Side-chain changes in a minibinder against an anaphase-promoting complex subunit 4 protein

The target was the anaphase-promoting complex subunit 4 WD40 domain-containing protein of Compsopogon caeruleus, possibly a single domain of it, with the sequence: MVSHLCHSETLNSRRTVLFQEEFTFEDPSEGELQHHENNDPNSEHDRYWSNSGRSYYAAKSGNVSLREKENTLNTSEIQRVLLYGWSSSGRYIASLDQHFNDTVWIWNLRSSTPTAVLRHRHPVLDAQWDPFHERLAICTGQGTIFFWTPRASSCVDIPWKSFQASTLAWSPLGGILLARGRTSHLFLYVDLP

The starting design was an 81-residue minibinder: SMYIMVFAFAVNNRGKISVYVADGDKTYRFSSYDADDLFQQVVDEFPDLPDFVIDEVRANIDEAEAEAREIVANGGGPDDD

Modelled complex:
Amino acid sequence: MVSHLCHSETLNSRRTVLFQEEFTFEDPSEGELQHHENNDPNSEHDRYWSNSGRSYYAAKSGNVSLREKENTLNTSEIQRVLLYGWSSSGRYIASLDQHFNDTVWIWNLRSSTPTAVLRHRHPVLDAQWDPFHERLAICTGQGTIFFWTPRASSCVDIPWKSFQASTLAWSPLGGILLARGRTSHLFLYVDLP
Amino acid sequence: SMYIMVFAFAVNNRGKISVYVADGDKTYRFSSYDADDLFQQVVDEFPDLPDFVIDEVRANIDEAEAEAREIVANGGGPDDD
């Protein structure tokens, strides 16, 4: 392959969908599970995000500037693009420019432009392709797991307040995603018919 | 459709190891000073866990036991209750 993966500062909306991580304070009836306090006596950080609410990807199109001002970037830094490998079919590749480490780019090999750009509110700590489906799992060290497929993107909020995903692993038999946090939390995702 | 189980692992200042499980709307707590006993309590309650999950649970219980040994060897820490 001789393609160059250009992580542009702007997007062409015709071929690329920008998915921006957003959080909404939903009607309390939708987020009732958040009312059971699992006490963390040392945490004052849960006050704002312990309210009922939902994470989602807002899809954006049109000309979108991905970056604010960057005229202070140090040219002595070695720029690295991190590759998350190929989707199970080999059709998609995922990447991240380490200077903008909150953003995952999805490329279709048949195109010179990315098919999706997934922008998060925190740095991406891990991303792993499902071994059997066209599905990428992403974590950002917070309590949300993100998924991208060619047809849809989604966020899954973990109902365990203190869980913060730092690494991911798919079962080699498929259908189960393991998400590990700082206190060795396990998260099981099972595809049901 | 999606199903979520969460496991959390903790060690107190006296070297007691705990596993917390959130399985849908149900929560469970298992505790022991012995890693093998703790693991058996978990698998007795959840006998049908896939091998991928069982192996990860075992690895984390063993890691918690190692931490518990460090805590006890250092004379314990502040009371965690």

The site centred on the target strand from S184 to Y189, flanked by V156, W160, I176, L178 and R180. The binder faced it with its first strand and second helix. All structures and binding effects described here are computational predictions, not measurements. Each round was made from, and compared with, the best design so far, called the baseline.

Round 1 tested S1→R/F7→H. The binder's terminal S1 grazed target Y189 to L192, while F7, in its first strand, lay lightly against target S184, H185 and L186. Predicted binding was much weaker, and the pair was discarded. No reliable pose emerged, leaving open whether the added charge or the more polar ring was responsible.

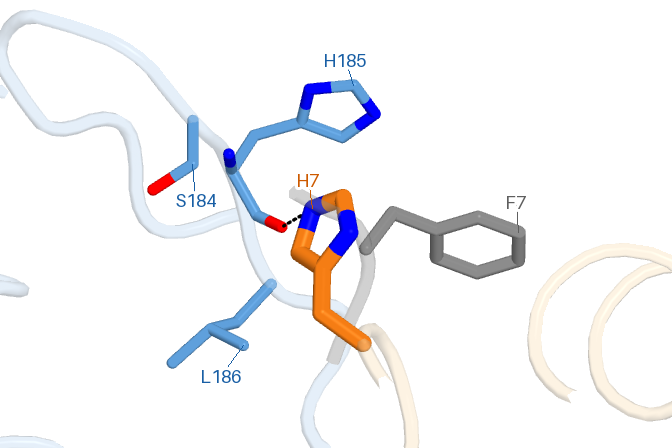
F7→H near target S184, H185 and L186, with the old side chain in gray, the new one in orange and target residues in blue. Dashes in these pictures mark polar contacts in a single prediction; the discussion ignores those that don't recur across predictions.

Round 2 made M5→T/V53→K. M5, in the first strand, brushed target L186 to L188, and V53, in the second helix, rested on target L188. The variant underperformed badly in silico and was dropped. It had no dependable pose. Lysine against a hydrophobic surface may have been costly, although the shorter, polar threonine could also have contributed.

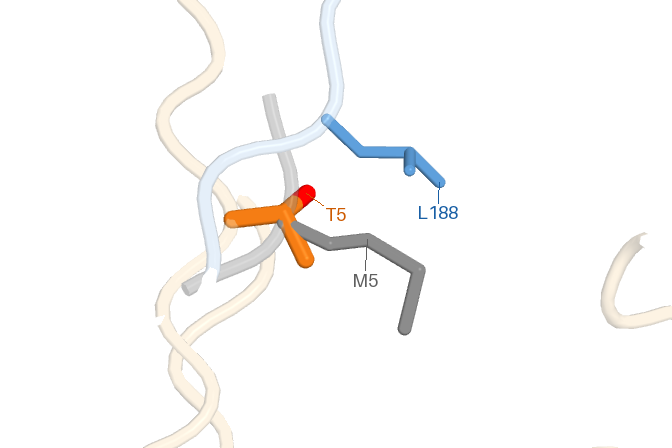
M5→T near target L188, with the variant laid onto the earlier pose.

In round 3, I4→M/E56→H replaced a strand residue touching target V156 and F187 and a helix residue that contacted target L178 and formed a salt bridge with target R180. The pair was predicted to be neutral and was not kept. M4 met target F147, V156 and V190, H56 met I176 and F187, and binder V6 gained target L186. New packing may have offset the lost salt bridge.

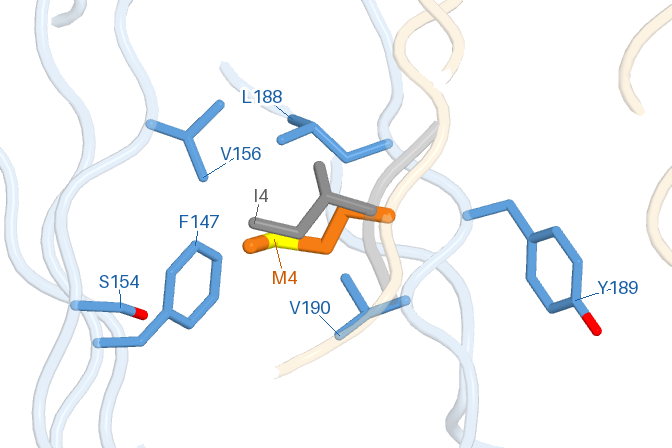
I4→M among target F147, V156 and V190, with the old binder laid onto the new pose.

Round 4 introduced M2→I/N60→E. M2, in the opening loop, lay on target Y189, while N60, in the second helix, only skimmed target S184 and L186. The modelled interface improved, and this design became the baseline. The pose shifted, placing I2 against target L188 and V190 and E60 against H185. Binder V6 gained target L186 and F52 gained F187, while Y20 left W160. Better seating along the target strand was a plausible reason, but neither change could be credited alone.

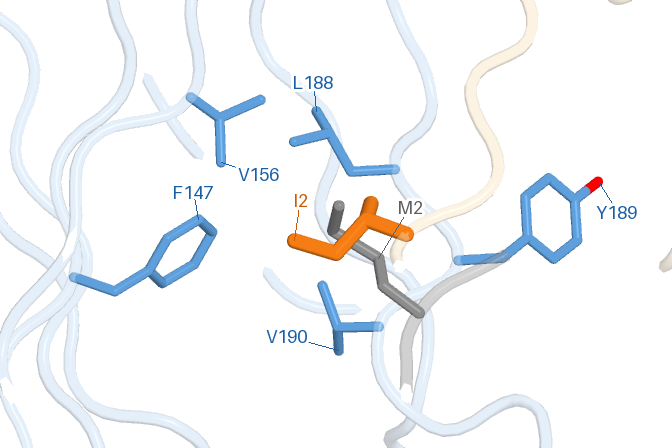
M2→I beside target L188, Y189 and V190.

Round 5 combined Y20→A/F52→M. Y20, in the second strand, now had no steady partner, whereas the helix residue F52 nestled among target W170, S171, P172, I176, L178 and F187. Predicted binding was essentially unchanged, and the baseline stood. The binder took a different pose, with A20 on target W160 and M52 on G175, I176 and Y189, so the result did not show that methionine could fill the ring's original place.

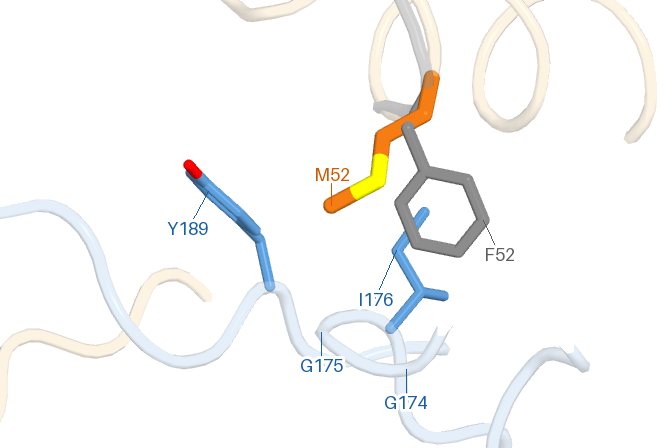
F52→M near target G175, I176 and Y189, with the old binder laid onto the new pose.

Round 6 tested F7→P/G24→F. F7 now formed a backbone hydrogen bond with target H185 and lay against F187, while the loop residue G24 had no consistent contact. The pair was predicted to be strongly deleterious and was rejected. No trustworthy pose was found. Proline lacks the amide hydrogen used in strand pairing, and replacing glycine may also have strained the loop.

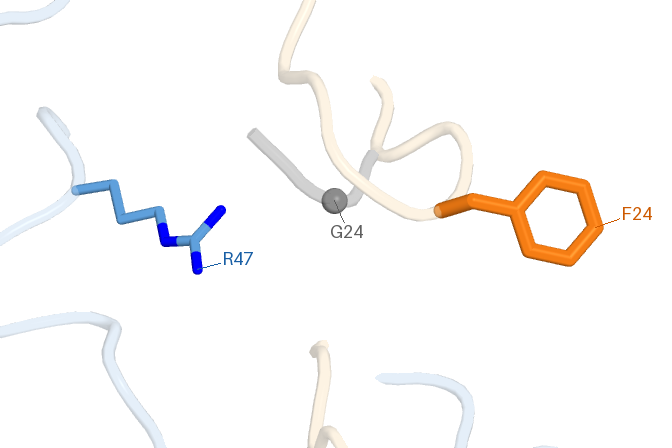
G24→F near target R47, with the variant laid onto the earlier pose.

Round 7 made F7→Q/F9→T in the first strand. F7 held its contacts with target H185 and F187, and the backbone of F9 bonded to target T183. This was a far poorer predicted binder and was set aside. Its placement was uncertain. Both new residues could still pair through the backbone, so the loss of aromatic packing, at the interface or within the binder, seemed the likelier cause.

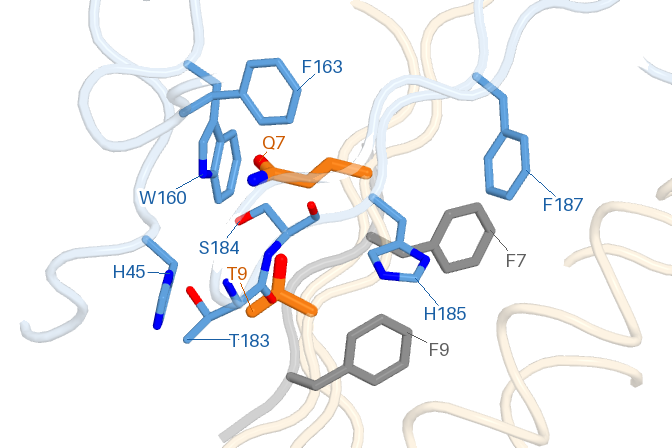
F7→Q/F9→T near target T183, H185 and F187, with the variant laid onto the earlier pose.

In round 8, F7→Y/G24→Y altered the ring resting on target F187 and the loop glycine that lacked a steady partner. The modelled interface deteriorated sharply, and the baseline was retained. There was no reliable pose to inspect. Tyrosine adds only a hydroxyl to phenylalanine, so either position 7 was very selective or the loop needed its glycine.

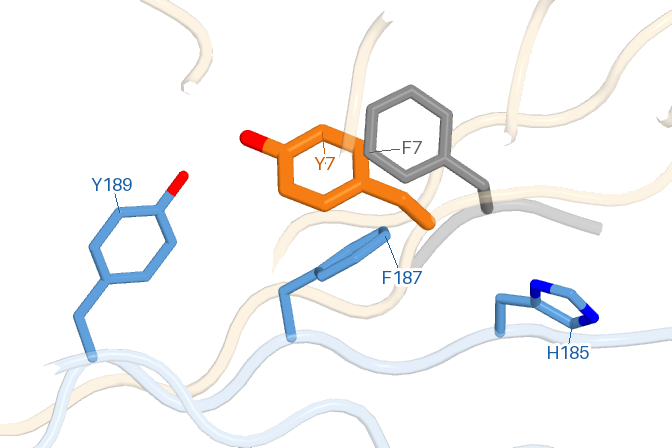
F7→Y near target H185, F187 and Y189, with the variant laid onto the earlier pose.

Round 9 changed two binder loop residues, D25→N/L49→W, which made only glancing contact with target R47 and Y189, respectively. Predicted binding was far weaker, and neither change was kept. No convincing pose formed. Such slight original contacts did not explain the result, though a lost charge or a crowding tryptophan might have.

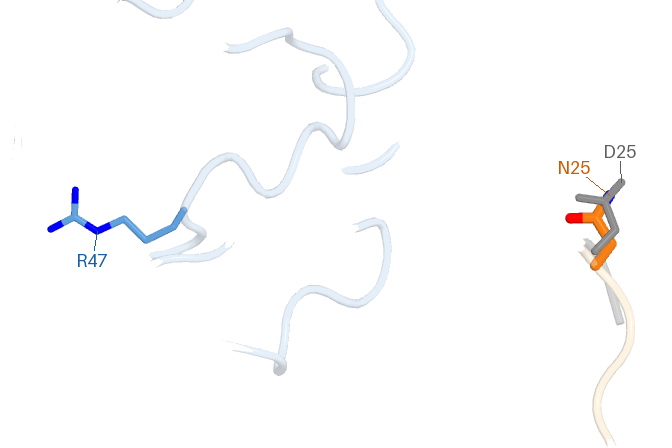
D25→N near target R47.

Round 10 made the single change A8→D, at a first-strand position touching target W160. It outperformed the baseline by a wide margin in silico and replaced it. D8 hydrogen-bonded to target T183 and S184 and rested against T183, while binder P50 lost target Y189. The carboxylate probably helped by anchoring this end of the strand to polar groups that a methyl could not engage.

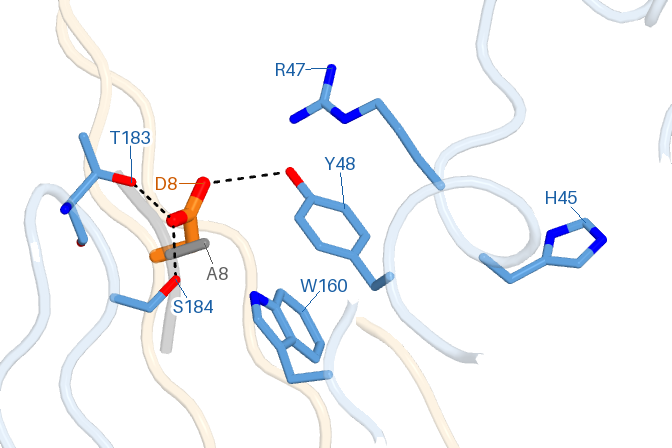
A8→D near target W160, T183 and S184.

Round 11 tested F7→R/E60→D. F7 still paired with target H185 and leaned on F187, and E60 both touched and hydrogen-bonded to H185. The variant underperformed heavily in silico and was discarded. It gave no credible pose. Arginine may have been a poor substitute for the hydrophobic ring, and the shorter aspartate may have fallen short of the histidine.

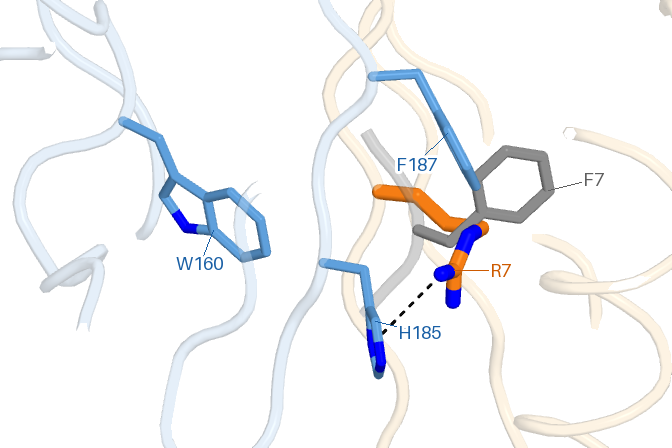
F7→R near target W160, H185 and F187.

Round 12 introduced V6→L/E60→K. V6, in the first strand, contacted target W160 and L186, and E60 had its hydrogen bond to target H185. The pair was predicted to be beneficial and became the baseline. L6 kept the same partners, and K60 lay against H185 without the hydrogen bond. Binder P50 regained target Y189 and V53 gained I176. D8 exchanged its bond to target S184 and its packing on T183 for packing on S184. Leucine may have filled the hydrophobic space better, but its effect could not be separated from that of lysine.

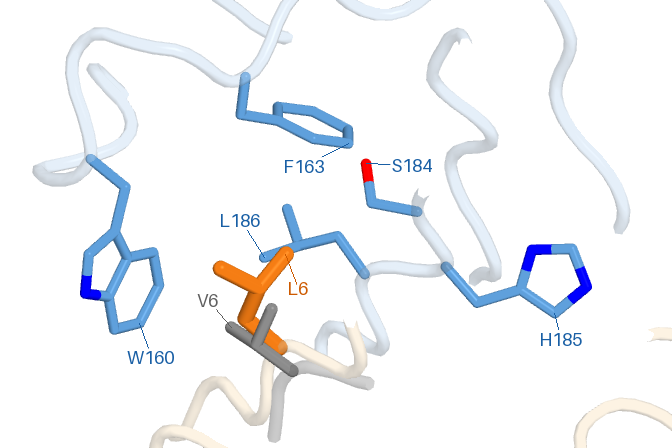
V6→L beside target W160 and L186.

In round 13, I4→L/E56→Y replaced the isoleucine against target W160 and L186 and the glutamate that touched target L178 and F187 and paired with R180. The variant performed about equally in silico and was not adopted. L4 met target P159, W160 and L188, while Y56 lay on L178, H185 and F187 and hydrogen-bonded to H185. Binder L6 and D8 gained contacts with target S184, but D8 and F9 lost their bonds to T183, and F52 left W170. Gains and losses apparently cancelled.

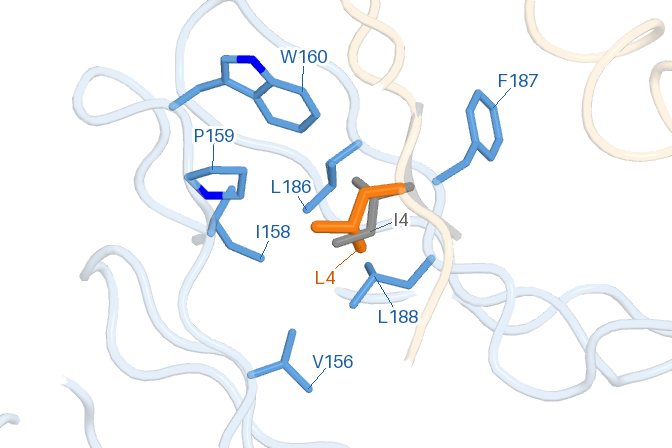
I4→L among target P159, W160, L186 and L188.

Round 14 made A22→V/V53→Y. A22, in the second strand, touched target W160, and V53 sat on target I176 and F187. The result was a much poorer predicted binder, and the baseline stood. V22 kept W160, while Y53 reached target L178, H185 and F187 and hydrogen-bonded to H185. Binder D8 traded packing on target S184 for a hydrogen bond, P50 lost Y189 and F52 lost W170. The large ring may have unseated the helix, although crowding by valine could not be excluded.

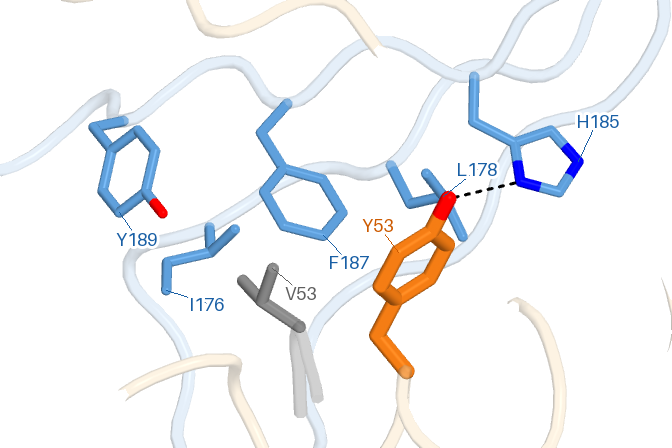
V53→Y among target I176, L178, H185 and F187.

Round 15 tested V53→A alone, shortening the helix side chain on target I176 and F187. The modelled interface neither improved nor deteriorated appreciably, and valine was retained. A53 touched only F187, while binder F52 gained target A169. The position therefore seemed to tolerate a smaller nonpolar residue.

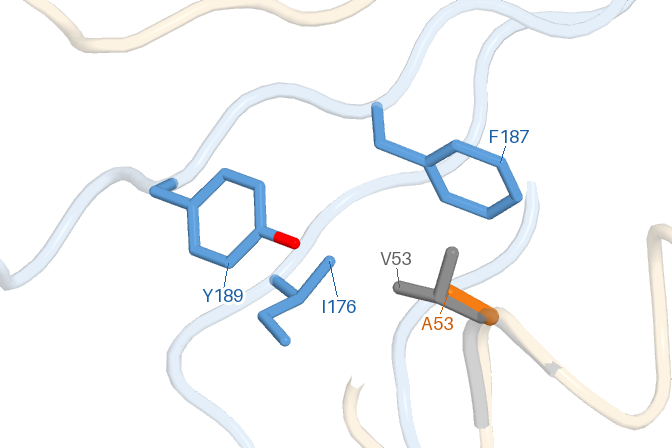
V53→A near target I176 and F187.

The best design overall came from round 12 and carried M2→I/V6→L/A8→D/N60→K. It was a far better predicted binder than the start, with a confidently modelled interface and the sequence: SIYIMLFDFAVNNRGKISVYVADGDKTYRFSSYDADDLFQQVVDEFPDLPDFVIDEVRAKIDEAEAEAREIVANGGGPDDD

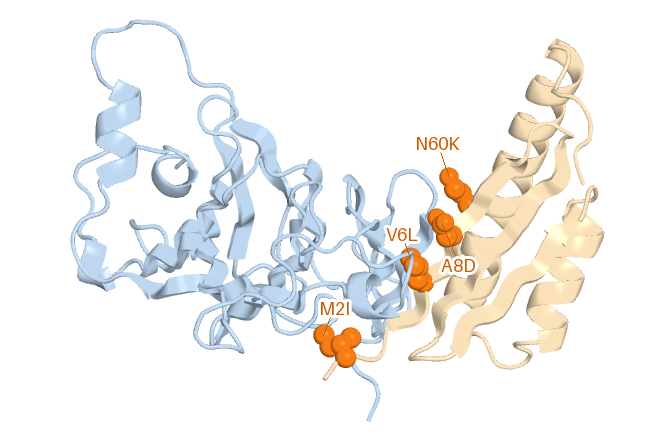
The final complex, with the target in pale blue, the binder in pale orange and side chains differing from the start as orange spheres.

For this target, the predictions favored a binder strand whose backbone at positions 3, 5, 7 and 9 paired with target Y189, F187, H185 and T183. Aliphatic side chains suited position 2, near target L188 and V190, and positions 4 and 6, against W160 and L186. Aspartate at position 8, bonded to target T183, gave the only gain traceable to a single change. On the helix, the favored arrangement placed F52 among target W170, P172, I176 and L178, a small nonpolar residue at 53 on F187, and a long polar side chain at 60 against H185. The salt bridge from binder E56 to target R180 appeared replaceable.

The predictions argued against replacing binder F7, putting lysine or tyrosine at 53, or placing aromatic residues at loop positions 24 and 49. Each of those changes came paired with another, so these cautions remain inferences.